The target was a nucleotidyltransferase from Thermoplasmata archaeon HGW-Thermoplasmata-1.

Target sequence: MDTHALIKIKEFKKELEDANVDPDRVVFFGSRTTDNYRDDSDIDLLVVSKKFRGVNVLKRGVMLYKHWNLDYPVDFICLTPEEFNERKNRFSIVSEALVAGVVV

Starting minibinder sequence: MSEIERELKEAKKELKRLSERHERLMKRILDDDDDDDDEEEEQLYAEYAGVRRQIKRAIRRITALAKEEKKRRKQ

Folding the sequences together gives this model.
């Protein structure tokens, strides 16, 4: 696991909280949570927030990217609590992230 | 200045340029009214996606150059 990235992700979550993005859950997943990742691997984050209700998918990502100041390539999956709950109980990227990922 | 150091400086300068463009696009996307013309909205999203790909490529290049520089110093 990339422990430096994990520390920075915890700082990012704090920044989201301070900015009223209201992150109900942040899940760090993908190769950087394993022992088999490349130096240029993406950080993969699943972010759940009620603030995404009524917000199109692109704008959700922008709400997060404006707070991202790390030198890592990053991908966000941005879900409402309702969308998260629907997907976590079936085969999906969400259920895979919960099985293999780390809740921040 | 070595070739690696020059390339690293140039890659960081490019990342700064891309980051500034990214910030301007993010402001436009957040100000975008959902009632906007579908064609204009599609163009904005495509431009944003392109800039994001370029930023990720620049970060990966900086990472590769930094790793090469570190390896050279250990030899």
């Amino acid at each position: 696991m990339d422990t430096h990235a994990l520390i920075k992700i915890k700082e990012f979550k704090k920044e989201l909280e301070d900015a009223n993005v209201d992150p109900d859950r942040v899940v760090f997943f993908g190769s950087r949570t394993t022992d088999n990742y490349r130096d240029d691997s993406d950080i993969d984050l699943l972010v759940v927030s009620k603030k995404f209700r009524g917000v199109n998918v692109l704008k959700r990502g922008v709400m997060l990217y404006k707070h991202w100041n790390l030198d890592y390539p990053v991908d966000f999956i941005c879900l409402t609590p309702e969308e998260f709950n629907e997907r976590k109980n079936r085969f999906s990227i969400v259920s895979e992230a919960l099985v293999a990922g780390v809740v921040v | 200045m070595s070739e690696i150091e020059r390339e690293l400086k140039e890659a960081k300068k490019e990342l700064k340029r891309l980051s500034e463009r990214h910030e301007r696009l993010m402001k436009r996307i957040l100000d975008d009214d959902d009632d906007d013309d579908d064609e204009e909205e599609e163009q904005l999203y495509a431009e944003y996606a392109g800039v994001r790909r370029q930023i990720k490529r620049a970060i990966r290049r900086i990472t590769a150059l930094a790793k090469e520089e570190k390896k050279r110093r250990k030899q």

Binding was never measured; all structures and outcomes described here came from a structure prediction model.

In the first round, the binder's H22W+K56A+I59W variant probably bound far less well than the starting design, which served as the reference. H22, on the first helix, had rested against target Y65. On the second helix, K56 had formed salt bridges with target D42 and D75 and touched P73, while I59 had packed against Y72 and P73. The variant could not be placed reliably on the target. Lost charge pairing or crowding by the tryptophans could have been responsible.

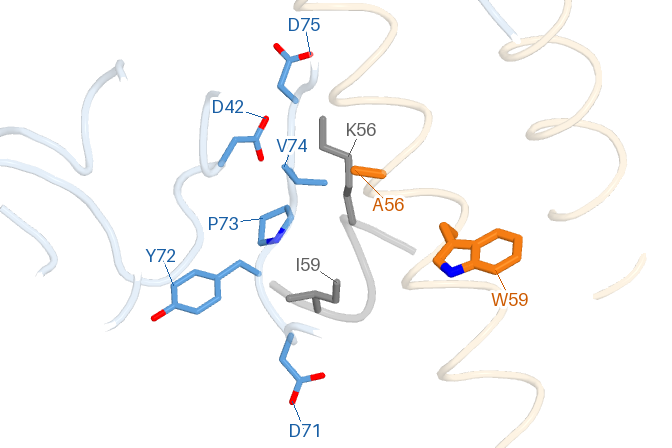
K56A and I59W near target D42, Y72, P73 and D75, with old side chains in gray, new ones in orange and target residues in blue. Only one of the repeated predictions is pictured each time, with dashes for its possible hydrogen bonds; a bond that most other predictions lack is treated as absent in the text.

The next round assessed K56L+I59F, and the binder was predicted to underperform the reference by a wide margin. Again no dependable binding mode emerged. Leucine cannot pair with target D42 and D75, and phenylalanine is bulkier than isoleucine. Both rounds had removed the same charge and put a ring at binder position 59, so the two effects could not be separated.

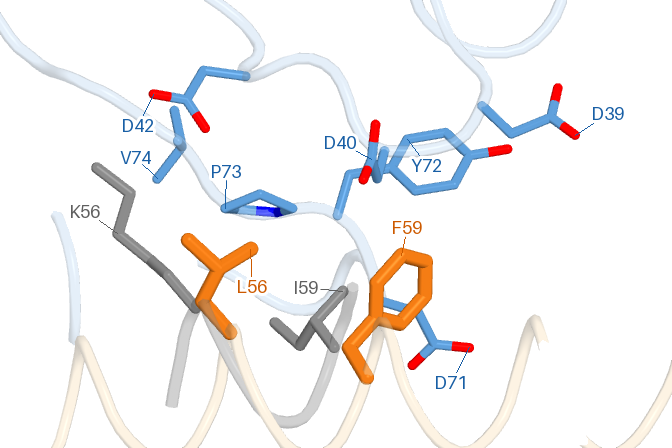
K56L and I59F near target D42, Y72 and P73.

With E41K, the modelled binder held the target about as tightly as the reference. E41, on the second helix, had only grazed target N56, and the lysine found no lasting partner, although binder I59 picked up a contact with target L70. Charge seemed to matter little at this peripheral position, and the replacement was not kept.

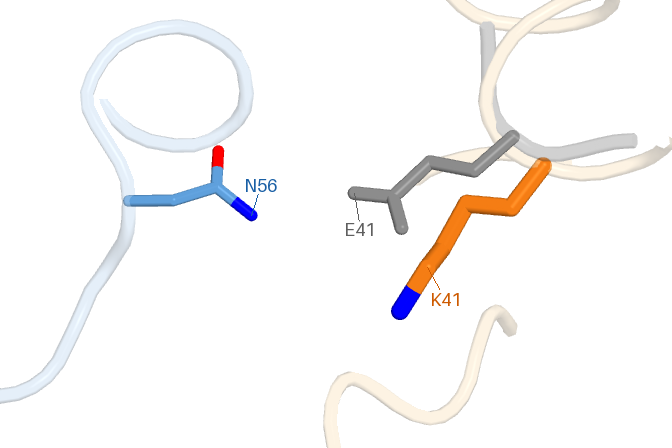
E41K beside target N56.

For the T63A variant, binding probably deteriorated. T63, further along the second helix, had packed against D39 and D40 in an acidic target loop. With alanine there, the binder's placement became uncertain. Alanine lacks both the hydroxyl and the branching of threonine, and may have been too small to support this end of the interface.

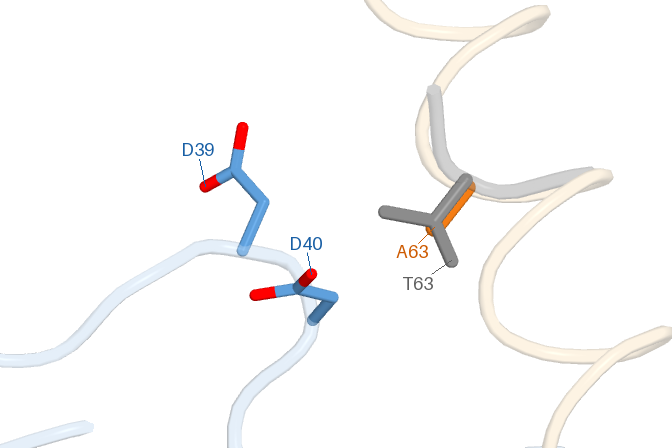
T63A beside target D39 and D40.

E23K was assessed next, and the binder was predicted to outperform the reference. Neither residue at this first-helix position touched the target consistently, so the contacts did not explain the gain. A longer-range electrostatic effect or a change within the binder was possible. The E23K design became the reference.

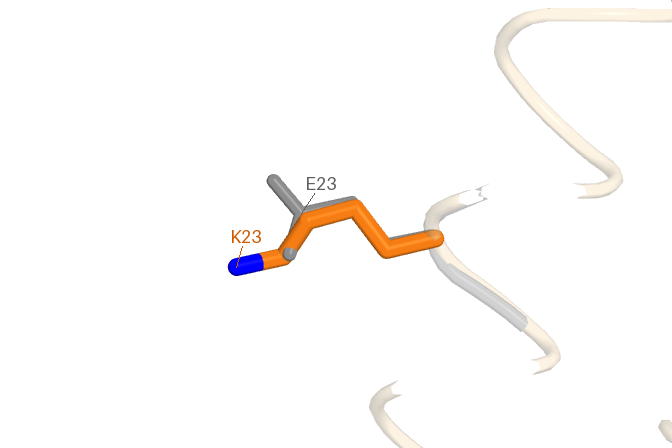
E23K, with no target residue close enough to be drawn.

M26V+I59Y gave what was expected to be a looser binder than the reference. M26 had reached across V62, Y65 and K66 on a target helix, and the shorter valine missed Y65. Tyrosine at binder position 59 kept target Y72 and P73 but exchanged L70 for D71. Binder L30 gained contacts with target K59, M63 and K66, while I29 and Y48 left target L58 and D34 lost its salt bridge to target K59. The binder appeared to have shifted, though either replacement could have caused that, and neither was kept.

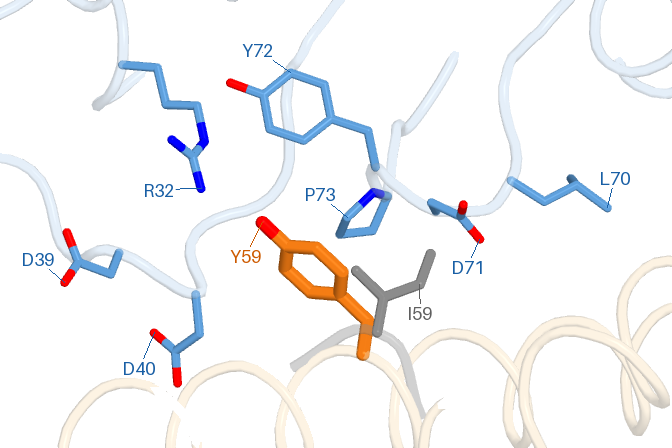
I59Y near target L70, D71, Y72 and P73.

For L15M+R52K+R60M, predicted binding fell sharply, and the reference stood. Binder L15 had packed against target L70, and R52 against Y65. R60 had lain against target D40 and formed a salt bridge with D42. The variant had no reliable position on the target. Methionine cannot replace that salt bridge, which made R60M a plausible cause, but the round did not isolate it.

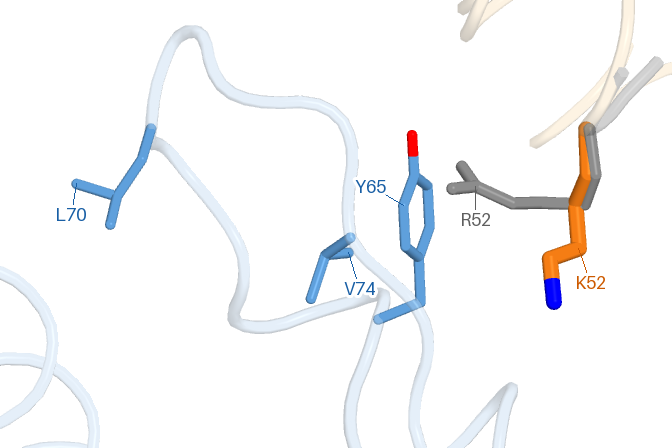
R52K near target Y65, L70 and V74.

When R52N+I55A was assessed, the binder underperformed the reference in the prediction. N52 stayed against target Y65 and added a hydrogen bond to it, while A55 lost the isoleucine's marginal contact with target L70. Elsewhere, binder L30 reached target K66 and R60 reached P73, but I29 left L58. The new hydrogen bond may not have made up for shortening two side chains, and both replacements were dropped.

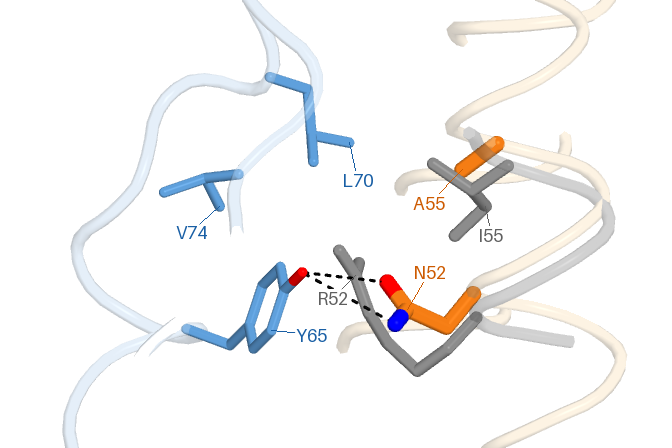
R52N and I55A near target Y65, L70 and V74.

L30F+Y48F+T63I produced a binder computed to be about as tight as the reference. L30 had packed against target V62, whereas F30 merely brushed K59. F48 kept the tyrosine's contacts with target L58 and V62 and added Y65, and I63 sat against D39 and D40 as threonine had. Gains and losses may have cancelled, though neither hydroxyl appeared essential. The reference was unchanged.

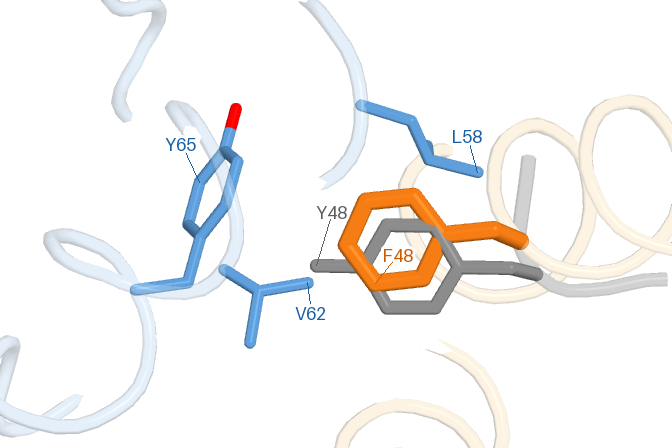
Y48F near target L58, V62 and Y65.

For S19K+R52K+T63V, binding probably improved. S19, on the first helix, had scarcely reached target L70, while the longer, positive lysine formed a salt bridge with D71. K52 stayed against target Y65, and V63 against D39 and D40. Binder R60 gained a contact with target P73, and K67 lost its salt bridge to D39. The bridge to D71 was an attractive explanation, though no replacement was tested alone. Valine, like threonine and isoleucine, branches close to the backbone, which suggested that shape counted for more than polarity at position 63. All three joined E23K in the new reference.

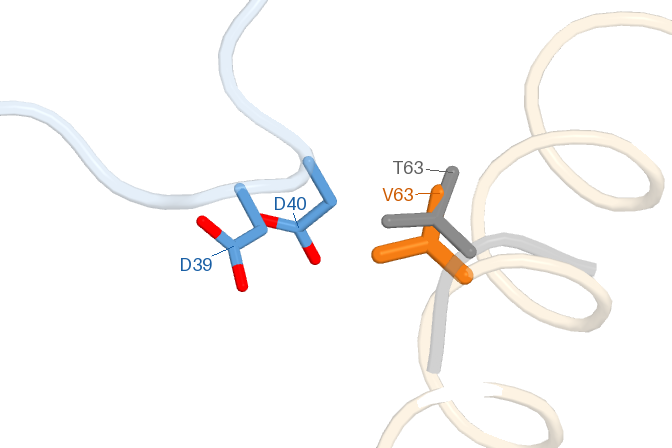
T63V beside target D39 and D40.

The round that assessed I59Y+R60K gave a binder predicted to fall short of the reference. I59 now lay against target D71, Y72 and P73, and tyrosine added D40 to these. K60 still touched target D40 but lost the arginine's salt bridge to D42 and its contact with P73. It also lay near target R38, where the two positive charges could repel. The pair was not kept.

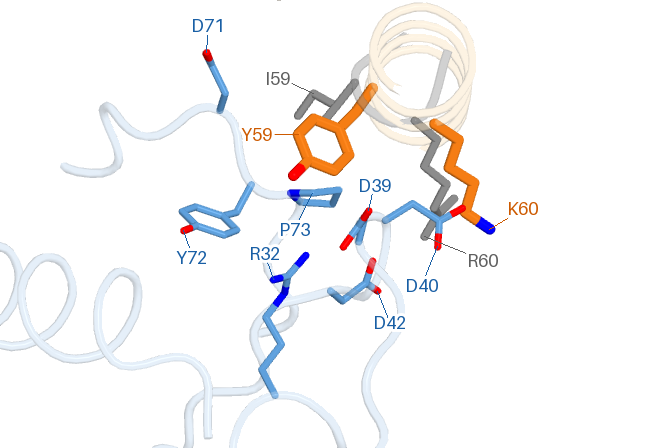
I59Y and R60K near target D40, D42, D71, Y72 and P73.

I59Y on its own also made a looser binder than the reference in the model, and was dropped. The ring again added target D40 to the isoleucine's contacts, but binder R60 came off P73 and approached R38. The unfavorable charge pairing therefore did not require lysine at position 60. A large ring at 59 probably displaced its neighbor, a reading consistent with the poor outcome of every variant carrying an aromatic residue there.

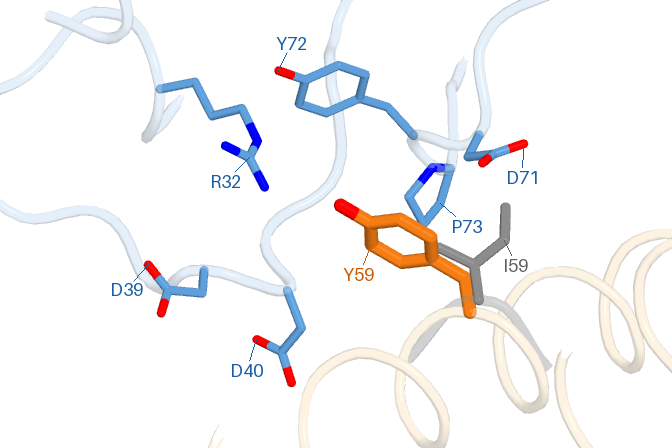
I59Y near target D40, D71, Y72 and P73.

For M26A+Y45N, binding was expected to weaken, and the reference stood. Where methionine had covered target V62, Y65 and K66, alanine barely reached V62. N45, on the second helix, still touched target L58 but lacked the tyrosine's hydrogen bond to N56. Either loss could have mattered, although both variants that shortened M26 had now fared worse.

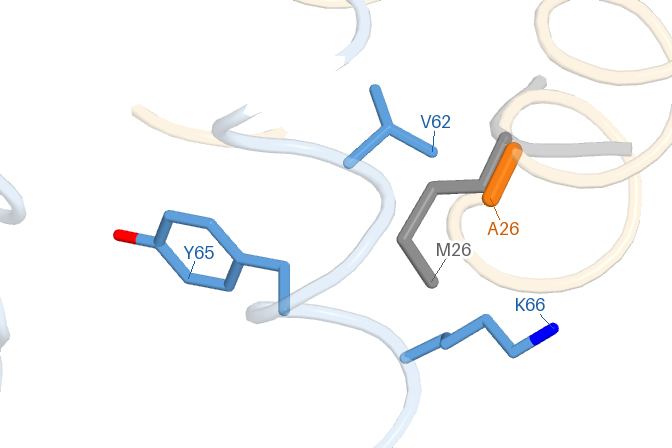
M26A near target V62, Y65 and K66.

H22M+K52Y was then assessed, and the binder was computed to outperform the reference. Both new side chains packed against target Y65, as the old ones had, and Y52 added a hydrogen bond to the backbone of V74 in a target strand. Binder L30 gained target K66 and Y45 packed against N56, while D32 lost its backbone hydrogen bond to target K59 and Y48 left L58. Less polar surroundings for Y65 and the new hydrogen bond could each have helped. Both replacements were carried into the new reference.

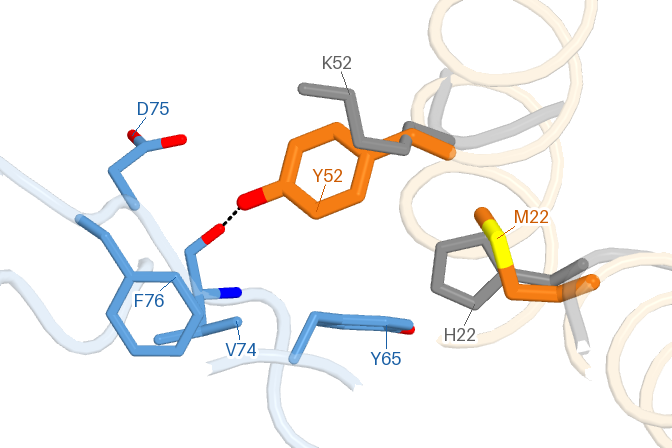
H22M and K52Y near target Y65, V74, D75 and F76.

With M22Q, the binder was predicted to be much looser than the reference, which kept its methionine. Glutamine still lay against target Y65, and little else changed: binder I29 gained target K59, and Y45 stopped packing against N56. The contacts alone did not account for so large a drop. Glutamine is about as long as methionine but ends in a polar amide, so the ring of Y65 probably favored the nonpolar partner.

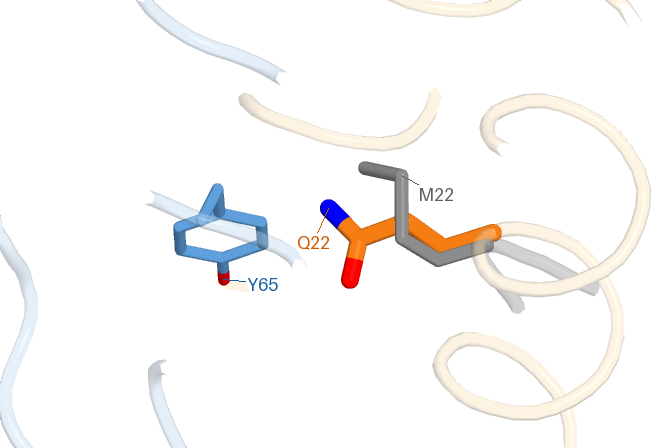
M22Q beside target Y65.

For M22Q+I59Y+R60K, binding probably deteriorated greatly. Q22 remained against target Y65 and Y59 again extended to D40, while K60 lost D42 and P73 and sat near R38. Binder Y45 lost its hydrogen bond to target N56. New contacts from binder I29 and D32 to target K59, and from L30 to M63, evidently did not compensate. M22Q alone had already brought a large predicted loss, and none of the three was kept.

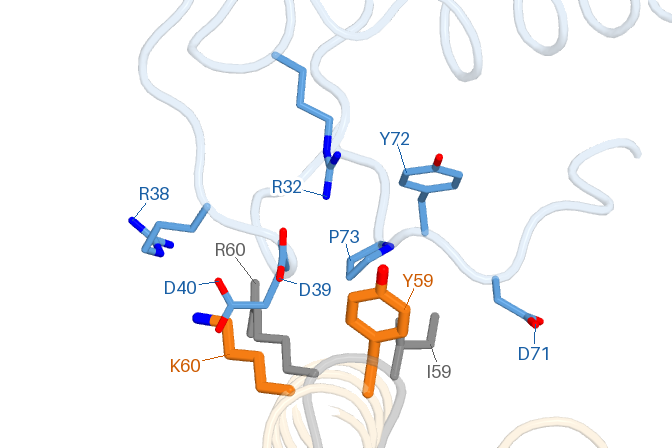
I59Y and R60K near target R38, D40, D71, Y72 and P73.

The best design overall carried S19K+H22M+E23K+R52Y+T63V. It was predicted to bind far better than the starting design, with a confidently modelled interface.

Final sequence: MSEIERELKEAKKELKRLKERMKRLMKRILDDDDDDDDEEEEQLYAEYAGVYRQIKRAIRRIVALAKEEKKRRKQ

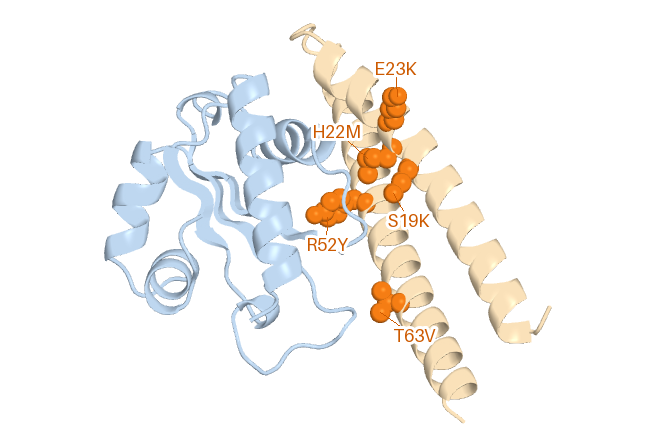
The final complex, with the target in pale blue, the binder in pale orange and side chains that differ from the start as orange spheres.

The predictions favored a binder that covered the target helix from L58 to K66 with largely nonpolar side chains. M22 and the long M26 lay against target Y65, while M26, I29, L30 and Y48 gathered around V62. Tyrosines suited binder positions 45 and 52, where they both packed and formed hydrogen bonds, to target N56 and the V74 backbone respectively. The target's acidic residues were met by positive side chains, with K19 at D71, K56 at D42 and D75, and R60 at D42. Branched aliphatic residues fitted alongside them, I59 against target D71, Y72 and P73 and V63 against D39 and D40. Lysine was also preferred to glutamate at binder position 23, without a direct contact to explain it.

The clearest things to avoid were glutamine at binder position 22, tyrosine at 59 and alanine at 63, each predicted to weaken binding on its own. Shortening M26, replacing K56 or R60, and placing other rings at 59 also looked unfavorable, but were only tested alongside other replacements.